# Acylphosphatase and a nanobody: reading an interface one variant at a time

The target is acylphosphatase from *Glaciihabitans tibetensis*, a small enzyme that hydrolyzes acylphosphates. The site considered here poses a mixed chemical problem. One helix offers the aromatic rings of Tyr31 and Tyr32 close to the charged Glu36 and Arg39. A loop running from Gly75 to Ala79 exposes backbone and the broad ring of Trp78, and a neighboring strand brings Lys80, Val81 and Glu82. A binder has to satisfy greasy, charged and backbone surfaces at once.

Target sequence: MAKNPRREETIRVIRKHAVVRGQVQGSGFRYYTQTEAIRRGLRGYVRDSADGSIEVEVEGDDTTVEDLIDWLKVGPTWAKVEKVEVAERLPSGRPGFHIL

The binder is a nanobody, whose loops CDR1, CDR2 and CDR3 do most of the work. Numbers run sequentially along each chain as shown, not by an antibody scheme.

Starting binder sequence: QVQLVESGGGLVQAGGSLRLACIASGRTFSSYDMAWFRQAPGKEREFVAAIPKFIDGTYYGESVKGRFTISRDNAKNTVYLQMNRLKPEDTAVYFCAAKDVSGSRSSSYRPESFWGQGTQVTVSS

This is the structural model for those sequences.
């Protein structure tokens, strides 16, 4: 057993597509998501969808991407997140985290 | 408990400015996430802006970014919304909102939003 979590981390880049459902549009969700992603050094985008959901793609270090996905399950204070549907994507390498 | 009172609404011509204020009564203003919402007749309430307690920064709805600025003055228990370059589409009742984010409690605890009665903003063309 090697107890050195800081030393054993291998950078593994993943990309995930998330659909956030609930009372989520109109809550500031997109701007909170961009802020949280940038603070974590993640790339991708967020947008409102016509069906009332919010679409997020997030790319970066696998542990950090999973942490953002966990944050989406709660969302901003004024949102009520009911479900987050997650799918895998291939990394694109595009810089920045954009509101579309 | 907190009570919120909005002021500063009124009639203004398109292109003009208004500054709304929301005064919070209660000793725990600094423990609240503060926000502005608005509601036009026949429409759902819409997020306008937020200034959270625990995250540096401000957040804006897409229809107002670049035109509206939210700020808070903890010494005066007041949150402000500076509204510039107003458009007829900004006509609505504007509500100040607060949610206590100071901590979690038992599973029976359900933090509530507190809302003011609203202040009317009317933007004429």
């Amino acid at each position: 057993m090697a107890k050195n979590p800081r030393r054993e981390e291998t950078i593994r880049v993943i990309r995930k597509h998330a659909v956030v459902r609930g009372q989520v549009q109109g809550s500031g969700f997109r701007y909170y998501t961009q802020t949280e992603a940038i603070r974590r050094g993640l790339r991708g985008y967020v947008r409102d969808s016509a069906d009332g959901s919010i679409e997020v793609e997030v790319e970066g270090d696998d542990t950090t991407v999973e942490d953002l996905i966990d944050w989406l399950k709660v969302g901003p204070t004024w949102a009520k997140v009911e479900k987050v549907e997650v799918a895998e994507r291939l990394p694109s390498g595009r810089p920045g985290f954009h509101i579309l | 408990q907190v009570q919120l009172v909005e002021s500063g609404g009124g009639l203004v011509q398109a292109g003009g400015s208004l500054r709304l204020a929301c005064i919070a009564s209660g000793r725990t203003f600094s423990s609240y996430d503060m926000a502005w919402f608005r509601q036009a007749p026949g429409k759902e309430r819409e997020f306008v802006a937020a200034i959270p307690k625990f995250i540096d920064g401000t957040y804006y709805g897409e229809s107002v970014k670049g035109r509206f600025t939210i700020s808070r003055d903890n010494a005066k228990n007041t949150v402000y919304l500076q509204m510039n370059r107003l458009k007829p589409e900004d006509t609505a009742v504007y509500f100040c909102a607060a949610k206590d984010v100071s901590g979690s409690r038992s599973s029976s605890y359900r933090p509530e939003s507190f809302w003011g009665q609203g202040t009317q903003v009317t933007v004429s063309s």

Structures and outcomes alike are computed by a structure prediction model, with no experiment behind them, so whether any design really binds is unknown. Each variant is built on the parent, meaning the best design so far. At first the parent is the starting design, for which the model finds no trustworthy placement on the target.

## CDR1 and the CDR2 loop

Q: Does the Ala35Thr, Ile55Val variant retain, exceed or fall short of the parent's predicted binding?

A: It retains it, and the parent stays unchanged. Ala35 is in CDR1 and Ile55 in CDR2. Both mutations are small: threonine adds a hydroxyl and a little bulk, and valine trims one carbon. Neither design has a reliable pose, so no contact can explain the tie.

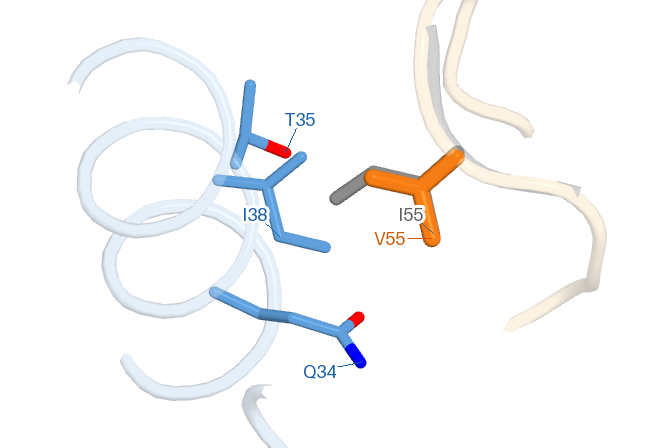
Ile55Val in close-up, old side chain gray, new one orange and target residues Gln34, Thr35 and Ile38 blue, with the old binder laid onto the new pose. The close-ups each come from a single predicted structure, whose polar contacts are dashed; the text counts only contacts that most of the models share.

Q: Were the binder to carry Asp33Gly, Ile55Tyr and Ser113Pro, how would it fare against the target relative to the parent?

A: Likely worse, by the model's prediction, so none of the three is kept. Asp33 (CDR1) loses its charged side chain, Ile55 (CDR2) becomes a polar aromatic, and Ser113 (CDR3) becomes a rigid proline. With no dependable pose before or after, the contacts cannot say which mutation hurts.

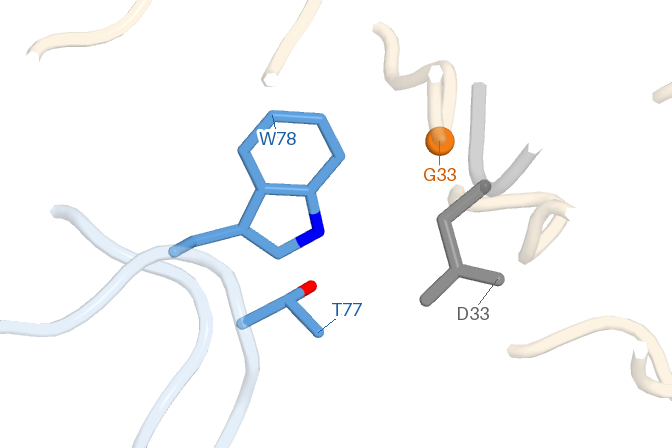
Asp33Gly in close-up, with target residues Thr77 and Trp78.

Q: Is the predicted effect of Asp33Leu, Ala50Trp and Tyr59Leu on affinity positive, negative or null?

A: Negative, and the parent stands. Leucine replaces a charge at 33 in CDR1. In CDR2, tryptophan puts a large ring where Ala50 was small, and leucine removes the ring and hydroxyl of Tyr59. The placement remains unresolved in both designs, so the cause stays open.

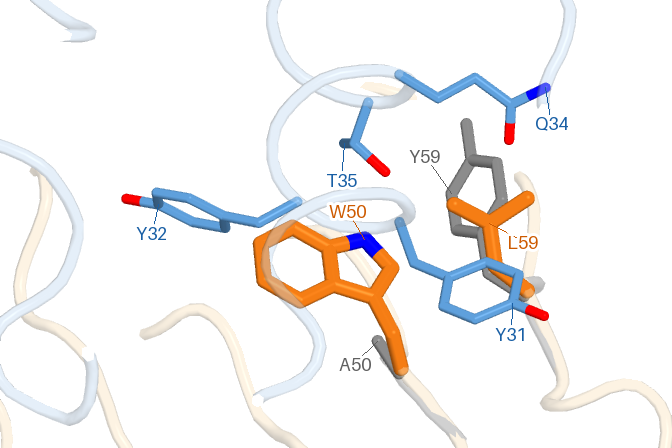
Tyr59Leu and Ala50Trp in close-up, with target residues Tyr31, Tyr32, Gln34 and Thr35, the old binder laid onto the new pose.

## CDR3 and its CDR2 neighbors

Q: Would you kindly let me know whether the Ser108Gly, Arg110His variant is predicted to be an improvement on the parent?

A: Yes, an improvement, and Gly108 and His110 carry forward. Both positions are in CDR3. A confident pose now appears, with His110 packed against the target's Lys80, while Gly108 has no lasting contact. The old contacts are unknown, so the gain cannot be divided between the two mutations.

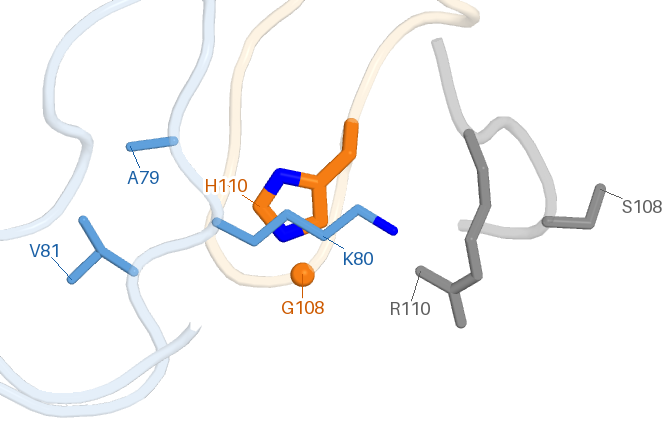
Arg110His and Ser108Gly in close-up, with target residues Ala79, Lys80 and Val81, the old binder laid onto the new pose.

Q: So if I introduce Gly57Glu and Ser113Leu, does predicted binding go down?

A: Yes, it drops a long way, and the parent is kept. In the parent, Gly57 (CDR2) only grazes the target's Arg39, and Ser113 (CDR3) only grazes Trp78. The variant has no reliable pose. Glutamate's charge is opposite to Arg39's, yet that does not rescue the pair; perhaps the added bulk is poorly tolerated.

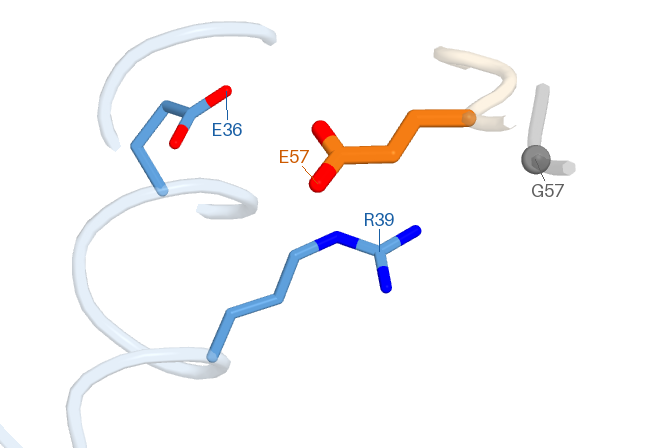
Gly57Glu in close-up, with target residues Glu36 and Arg39.

Q: What is the predicted impact of Ala97Pro, Val101Ser and His110Arg on binding strength?

A: Binding strength decreases, so the parent remains. All three are in CDR3. Before the change, Ala97 packs on the target's Trp78, Val101 lightly meets Thr77, and His110 lies against Lys80. Afterward no contact can be read with confidence. Proline's extra size beside Trp78 is one possible reason, but the mutations are not separated.

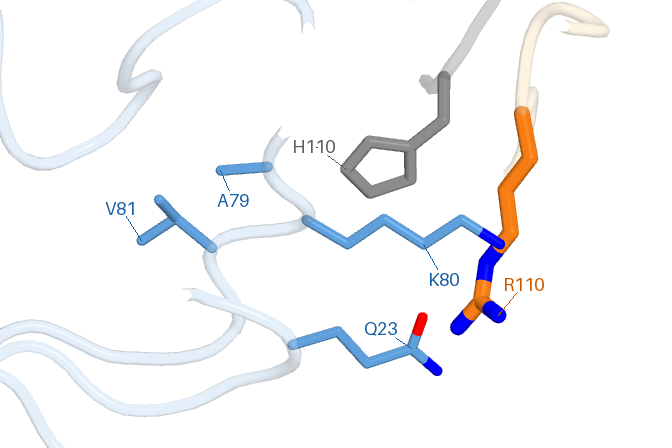
His110Arg in close-up, with target residues Gln23, Ala79, Lys80 and Val81, the variant laid onto the earlier pose.

Q: Does the Asp33Gln, Tyr59Glu, Ser113Lys variant retain, exceed or fall short of the parent's predicted binding?

A: It falls far short, and nothing carries over. In the parent, Asp33 (CDR1) hydrogen-bonds to the target's Thr77. Tyr59 (CDR2) packs on Tyr32 and Thr35 and hydrogen-bonds to Glu36 and Arg39, while Ser113 (CDR3) grazes Trp78. The variant's pose is unreliable. Glutamate has no ring to offer Tyr32, which may be part of the loss.

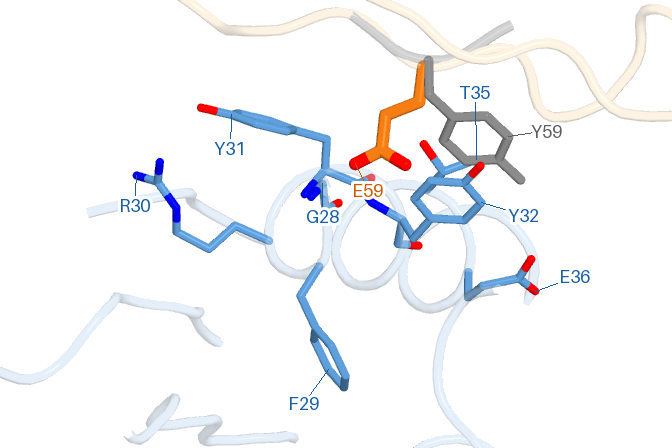
Tyr59Glu in close-up, with target residues Gly28, Phe29, Arg30, Tyr31, Tyr32, Thr35 and Glu36, the variant laid onto the earlier pose.

Q: Were the binder to carry Pro52Asp, Lys99Ile and His110Arg, how would it fare relative to the parent?

A: Likely better, the model predicts, and Asp52, Ile99 and Arg110 join the parent. Position 52 (CDR2) has no steady contact either way. In CDR3, Lys99 gives up a hydrogen bond to the backbone of the target's Thr77, but Ile99 still packs on Thr77 and Trp78. Arg110 hydrogen-bonds to Gln23 and to the backbone of Trp78, and packs on Trp78, Ala79 and Lys80. The binder's Arg105 also gains packing on Thr77. Arginine's longer reach than histidine's may help, though the three mutations arrive together.

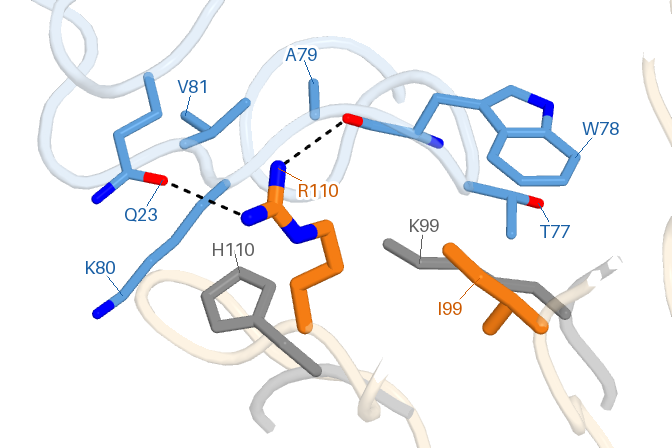
His110Arg and Lys99Ile in close-up, with target residues Gln23, Thr77, Trp78, Ala79, Lys80 and Val81.

## The strand-facing part of CDR3 and the tip of CDR2

Q: Is the predicted effect of Asp33Met, Tyr59Asp and Ser107Trp on affinity positive, negative or null?

A: Strongly negative, and the parent holds. Asp33 hydrogen-bonds to the target's Thr77, and Tyr59 packs on Tyr32 and Thr35 and hydrogen-bonds to Glu36. In CDR3, the side chain of Ser107 hydrogen-bonds to the backbone of Lys73 and Val81. None of this can be confirmed in the variant, which lacks a dependable pose. Tryptophan is far larger than serine and may not fit there, but the blame is shared.

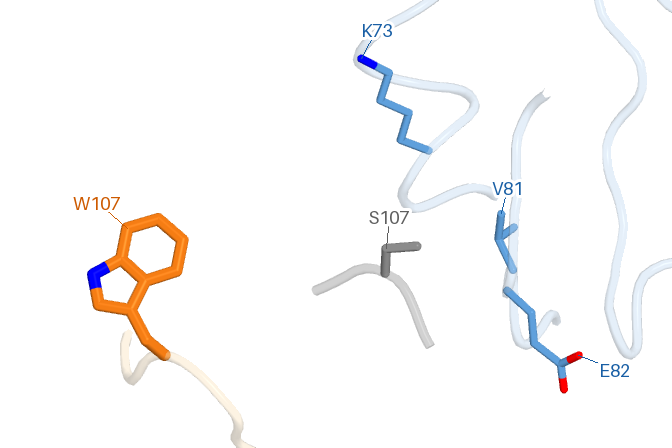
Ser107Trp in close-up, with target residues Lys73, Val81 and Glu82, the variant laid onto the earlier pose.

Q: Would you kindly let me know whether the Ile55Gly, Gly57Asn, Glu112Asp variant is predicted to improve on the parent?

A: Yes, an improvement, and all three mutations are retained. Positions 55 (CDR2) and 112 (CDR3) show no steady contact before or after. Asn57 (CDR2) now lightly meets the target's Arg39, where Gly57 has no lasting contact. Meanwhile Arg110 loses its hydrogen bond to Gln23. So slight a new touch does not fully explain the gain.

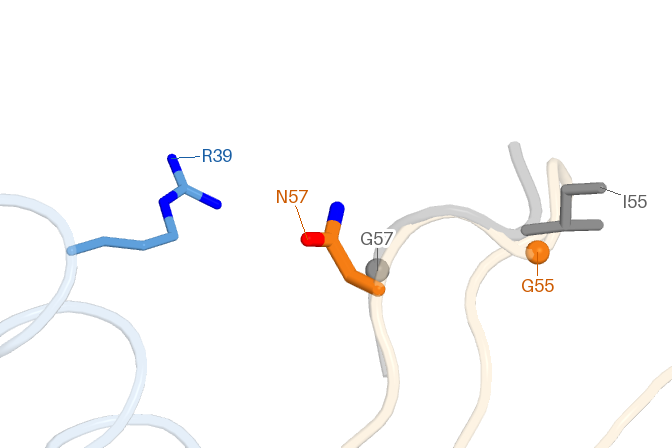
Gly57Asn and Ile55Gly in close-up, with target residue Arg39.

Q: So if I introduce Ile99Trp and Gly108Gln, does predicted binding go down?

A: Yes, it drops sharply, and the parent is unchanged. Both mutations are in CDR3. Ile99 packs on the target's Thr77 and Trp78, while Gly108 forms a backbone-to-backbone hydrogen bond with Val81. The variant's pose cannot be trusted. Both new side chains are much larger, so crowding is a plausible reason.

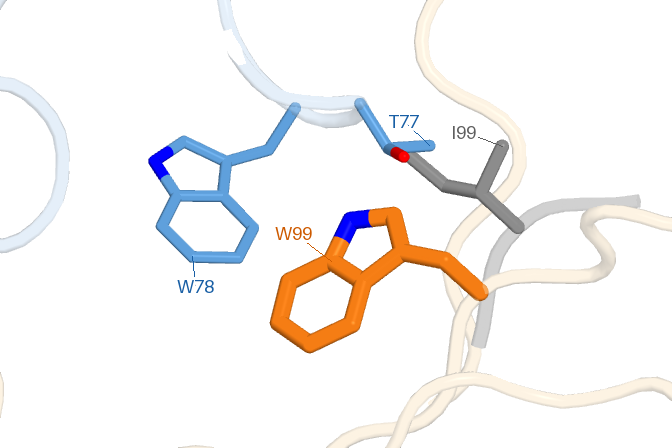
Ile99Trp in close-up, with target residues Thr77 and Trp78.

Q: What is the predicted impact of Phe54Gly, Ser104Gly and Ser113Thr on binding strength?

A: Binding strength increases, and the three mutations enter the parent. Phe54 (CDR2) and Ser104 (CDR3) have no steady contact, and neither do their glycine replacements. Thr113 (CDR3) lightly touches the target's Trp78, which Ser113 does not steadily do. Threonine's extra methyl may help there, but the contacts leave most of the gain unexplained.

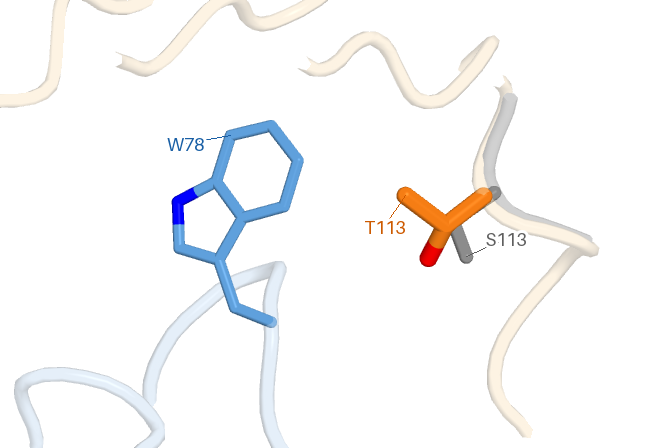
Ser113Thr in close-up, with target residue Trp78.

Q: Does the Met34Leu, Ile99Tyr variant retain, exceed or fall short of the parent's predicted binding?

A: It falls short, so Met34 and Ile99 stay. Leu34 (CDR1) keeps the light touch on the target's Trp78, and Tyr99 (CDR3) still packs on Thr77 and Trp78. Asp33 even gains packing on Trp78. The losses lie nearby: Ser107's hydrogen bonds to the backbone of Lys73 and Val81, and Gly108's backbone bond with Val81. Tyrosine's greater size may disturb this part of CDR3.

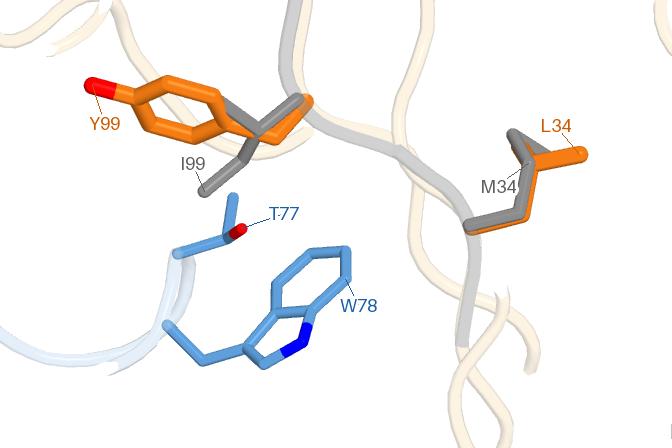
Ile99Tyr and Met34Leu in close-up, with target residues Thr77 and Trp78.

## The helix-facing CDR2 and the loop-facing CDR3

Q: Were the binder to carry Ala50Trp, Tyr59Ile and Arg105Gln, how would it fare relative to the parent?

A: Likely far worse, as modelled, and the parent remains. In CDR2, Ala50 packs on the target's Tyr32, and Tyr59 packs on Tyr32 and Thr35 and hydrogen-bonds to Glu36. In CDR3, Arg105 packs on Val74 and Thr77, and its side chain hydrogen-bonds to the backbone of Gly75 and Pro76. No reliable pose survives. Isoleucine has neither the ring nor the hydroxyl of tyrosine, one likely contributor among three.

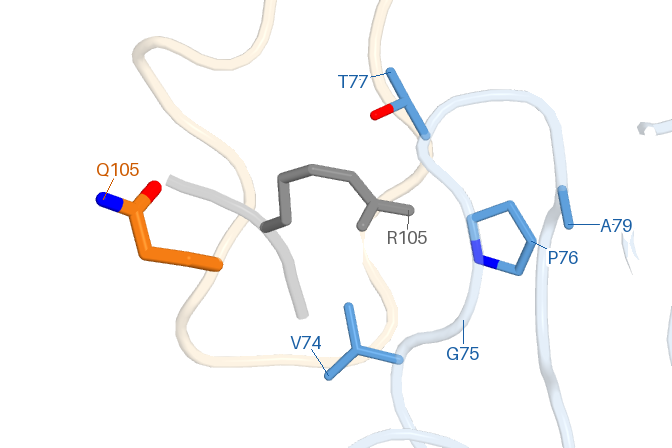
Arg105Gln in close-up, with target residues Val74, Gly75, Pro76, Thr77 and Ala79, the variant laid onto the earlier pose.

Q: Is the predicted effect of Tyr59Arg, Arg105Asn and Gly108Pro on affinity positive, negative or null?

A: Negative, by a large margin, and no mutation is kept. The parent's Tyr59 and Arg105 contacts are those just described, and Gly108 adds its backbone bond with the target's Val81. The variant has no trustworthy placement. Asparagine is shorter than arginine and uncharged, so it may not replace Arg105's contacts, but the three changes cannot be told apart.

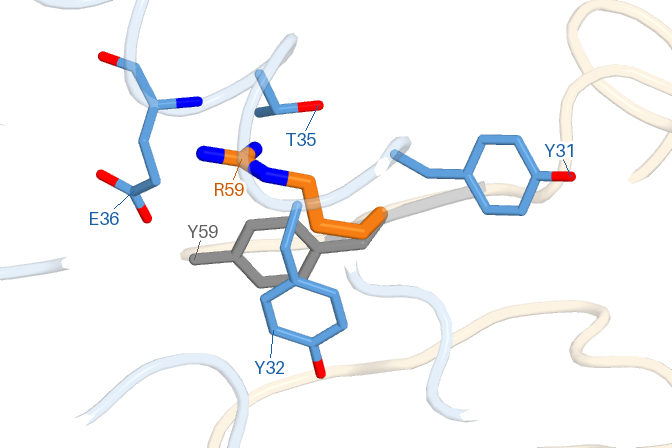
Tyr59Arg in close-up, with target residues Tyr31, Tyr32, Thr35 and Glu36, the variant laid onto the earlier pose.

Q: Would you kindly let me know whether the Thr58Glu, Tyr59Glu, Ala98Val variant is predicted to be an improvement on the parent?

A: No, a large step backward, and the parent stands. Thr58 (CDR2) lightly meets the target's Thr35, and Ala98 (CDR3) lightly meets Trp78. Tyr59 makes the heavier contacts, with Tyr32, Thr35 and Glu36. The new pose is not dependable. Losing the aromatic ring at 59 is again a reasonable suspect, not an isolated cause.

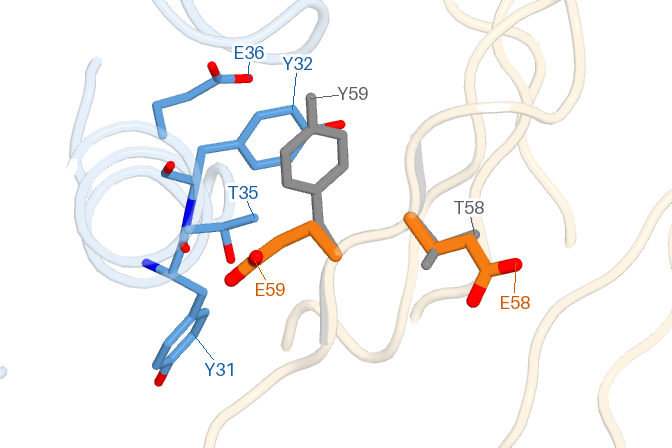
Tyr59Glu and Thr58Glu in close-up, with target residues Tyr31, Tyr32, Thr35 and Glu36, the variant laid onto the earlier pose.

Q: So if I introduce Arg110Lys and Asp112Glu, does predicted binding go down?

A: No, it goes up, and Lys110 and Glu112 carry forward. Lys110 still packs on the target's Trp78, Ala79 and Lys80, though it loses arginine's hydrogen bond to the backbone of Trp78. Position 112 has no steady contact in either form. Elsewhere, the backbone of Thr58 gains a hydrogen bond to Arg39. That may contribute, but the contacts do not settle why the variant gains.

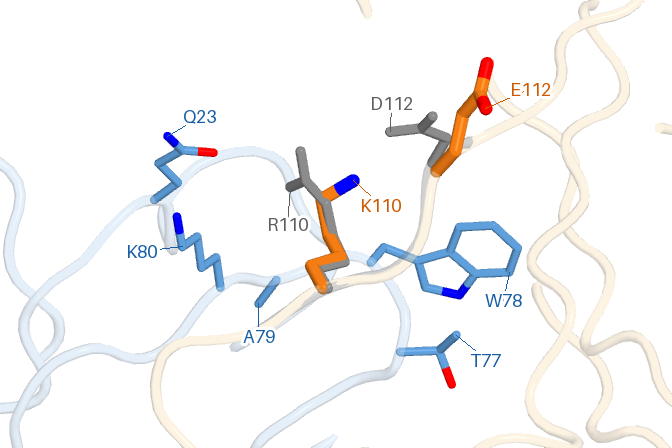
Arg110Lys and Asp112Glu in close-up, with target residues Gln23, Thr77, Trp78, Ala79 and Lys80.

Q: What is the predicted impact of Arg105Trp and Gly108Gln on binding strength?

A: Binding strength decreases greatly, and the parent is retained. Trp105 still packs on the target's Val74 and Thr77, but the hydrogen bonds to the backbone of Gly75 and Pro76 vanish. Gln108 has no steady contact, so the backbone bond with Val81 goes too. Also missing are Thr58's backbone bond to Arg39, Tyr59's packing on Glu36 and Ser107's bond to the backbone of Lys73. The lost polar contacts probably outweigh the packing that remains.

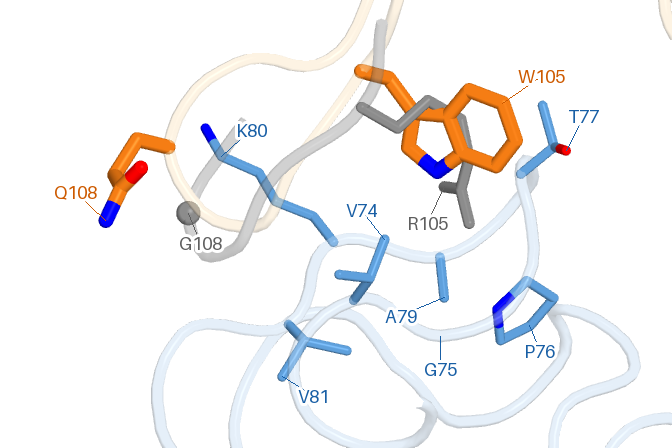
Arg105Trp and Gly108Gln in close-up, with target residues Val74, Gly75, Pro76, Thr77, Ala79, Lys80 and Val81.

Q: Does the Asp56Gly, Asn57Gly, Ile99Phe variant retain, exceed or fall short of the parent's predicted binding?

A: It falls far short, and the parent is untouched. Asp56 (CDR2) has no steady contact. Asn57 hydrogen-bonds to and packs on the target's Arg39, and Ile99 packs on Thr77 and Trp78. The variant's pose is unreliable. Glycine has no side chain to reach Arg39, which may matter, but Ile99Phe changes at the same time.

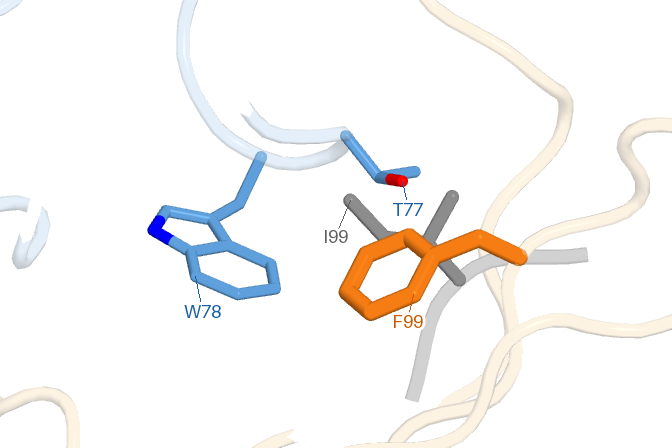
Ile99Phe in close-up, with target residues Thr77 and Trp78.

The best design overall is therefore the Arg110Lys, Asp112Glu variant, predicted to be far better than the starting binder and now with a confident interface.

Final binder sequence: QVQLVESGGGLVQAGGSLRLACIASGRTFSSYDMAWFRQAPGKEREFVAAIDKGGDNTYYGESVKGRFTISRDNAKNTVYLQMNRLKPEDTAVYFCAAIDVSGGRSSGYKPETFWGQGTQVTVSS

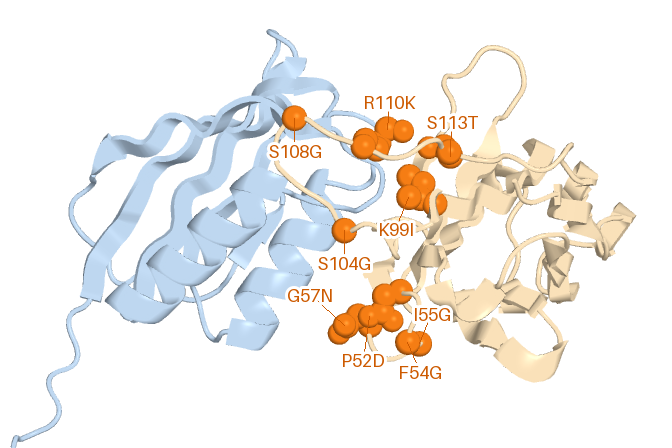
The whole final complex, target pale blue and binder pale orange, with side chains that differ from the start shown as orange spheres.

## What this target wants from a binder

The predictions favor a tyrosine at 59, whose ring packs on the target's Tyr32 and whose polar contacts reach Glu36 and Arg39. Leucine, isoleucine, glutamate, aspartate and arginine there all appear in losing variants, though always with other mutations. Nearby, small Ala50 suits Tyr32, and Asn57 gives Arg39 a polar partner.

Around Trp78, the predictions favor compact nonpolar side chains: Ala35, Ala97 and Ile99. Tryptophan, tyrosine and phenylalanine at 99 all sit in losing variants, so larger rings look risky. Asp33 adds a hydrogen bond to Thr77, and each replacement tried there loses in company.

For the exposed backbone, the modelled interface relies on Arg105 at Gly75 and Pro76, Ser107 at Lys73 and Val81, and Gly108 at Val81. Glutamine, asparagine and tryptophan at 105 fare badly, as do glutamine and proline at 108, again never alone. Position 110 is more forgiving: histidine, arginine and lysine each appear in an improved variant.

What to avoid, as far as these predictions go, is bulk at the small positions and the loss of polar groups that meet the backbone. Some gains, including those with mutations at 52, 54, 55 and 104, come without steady contacts at those positions, and their cause remains open.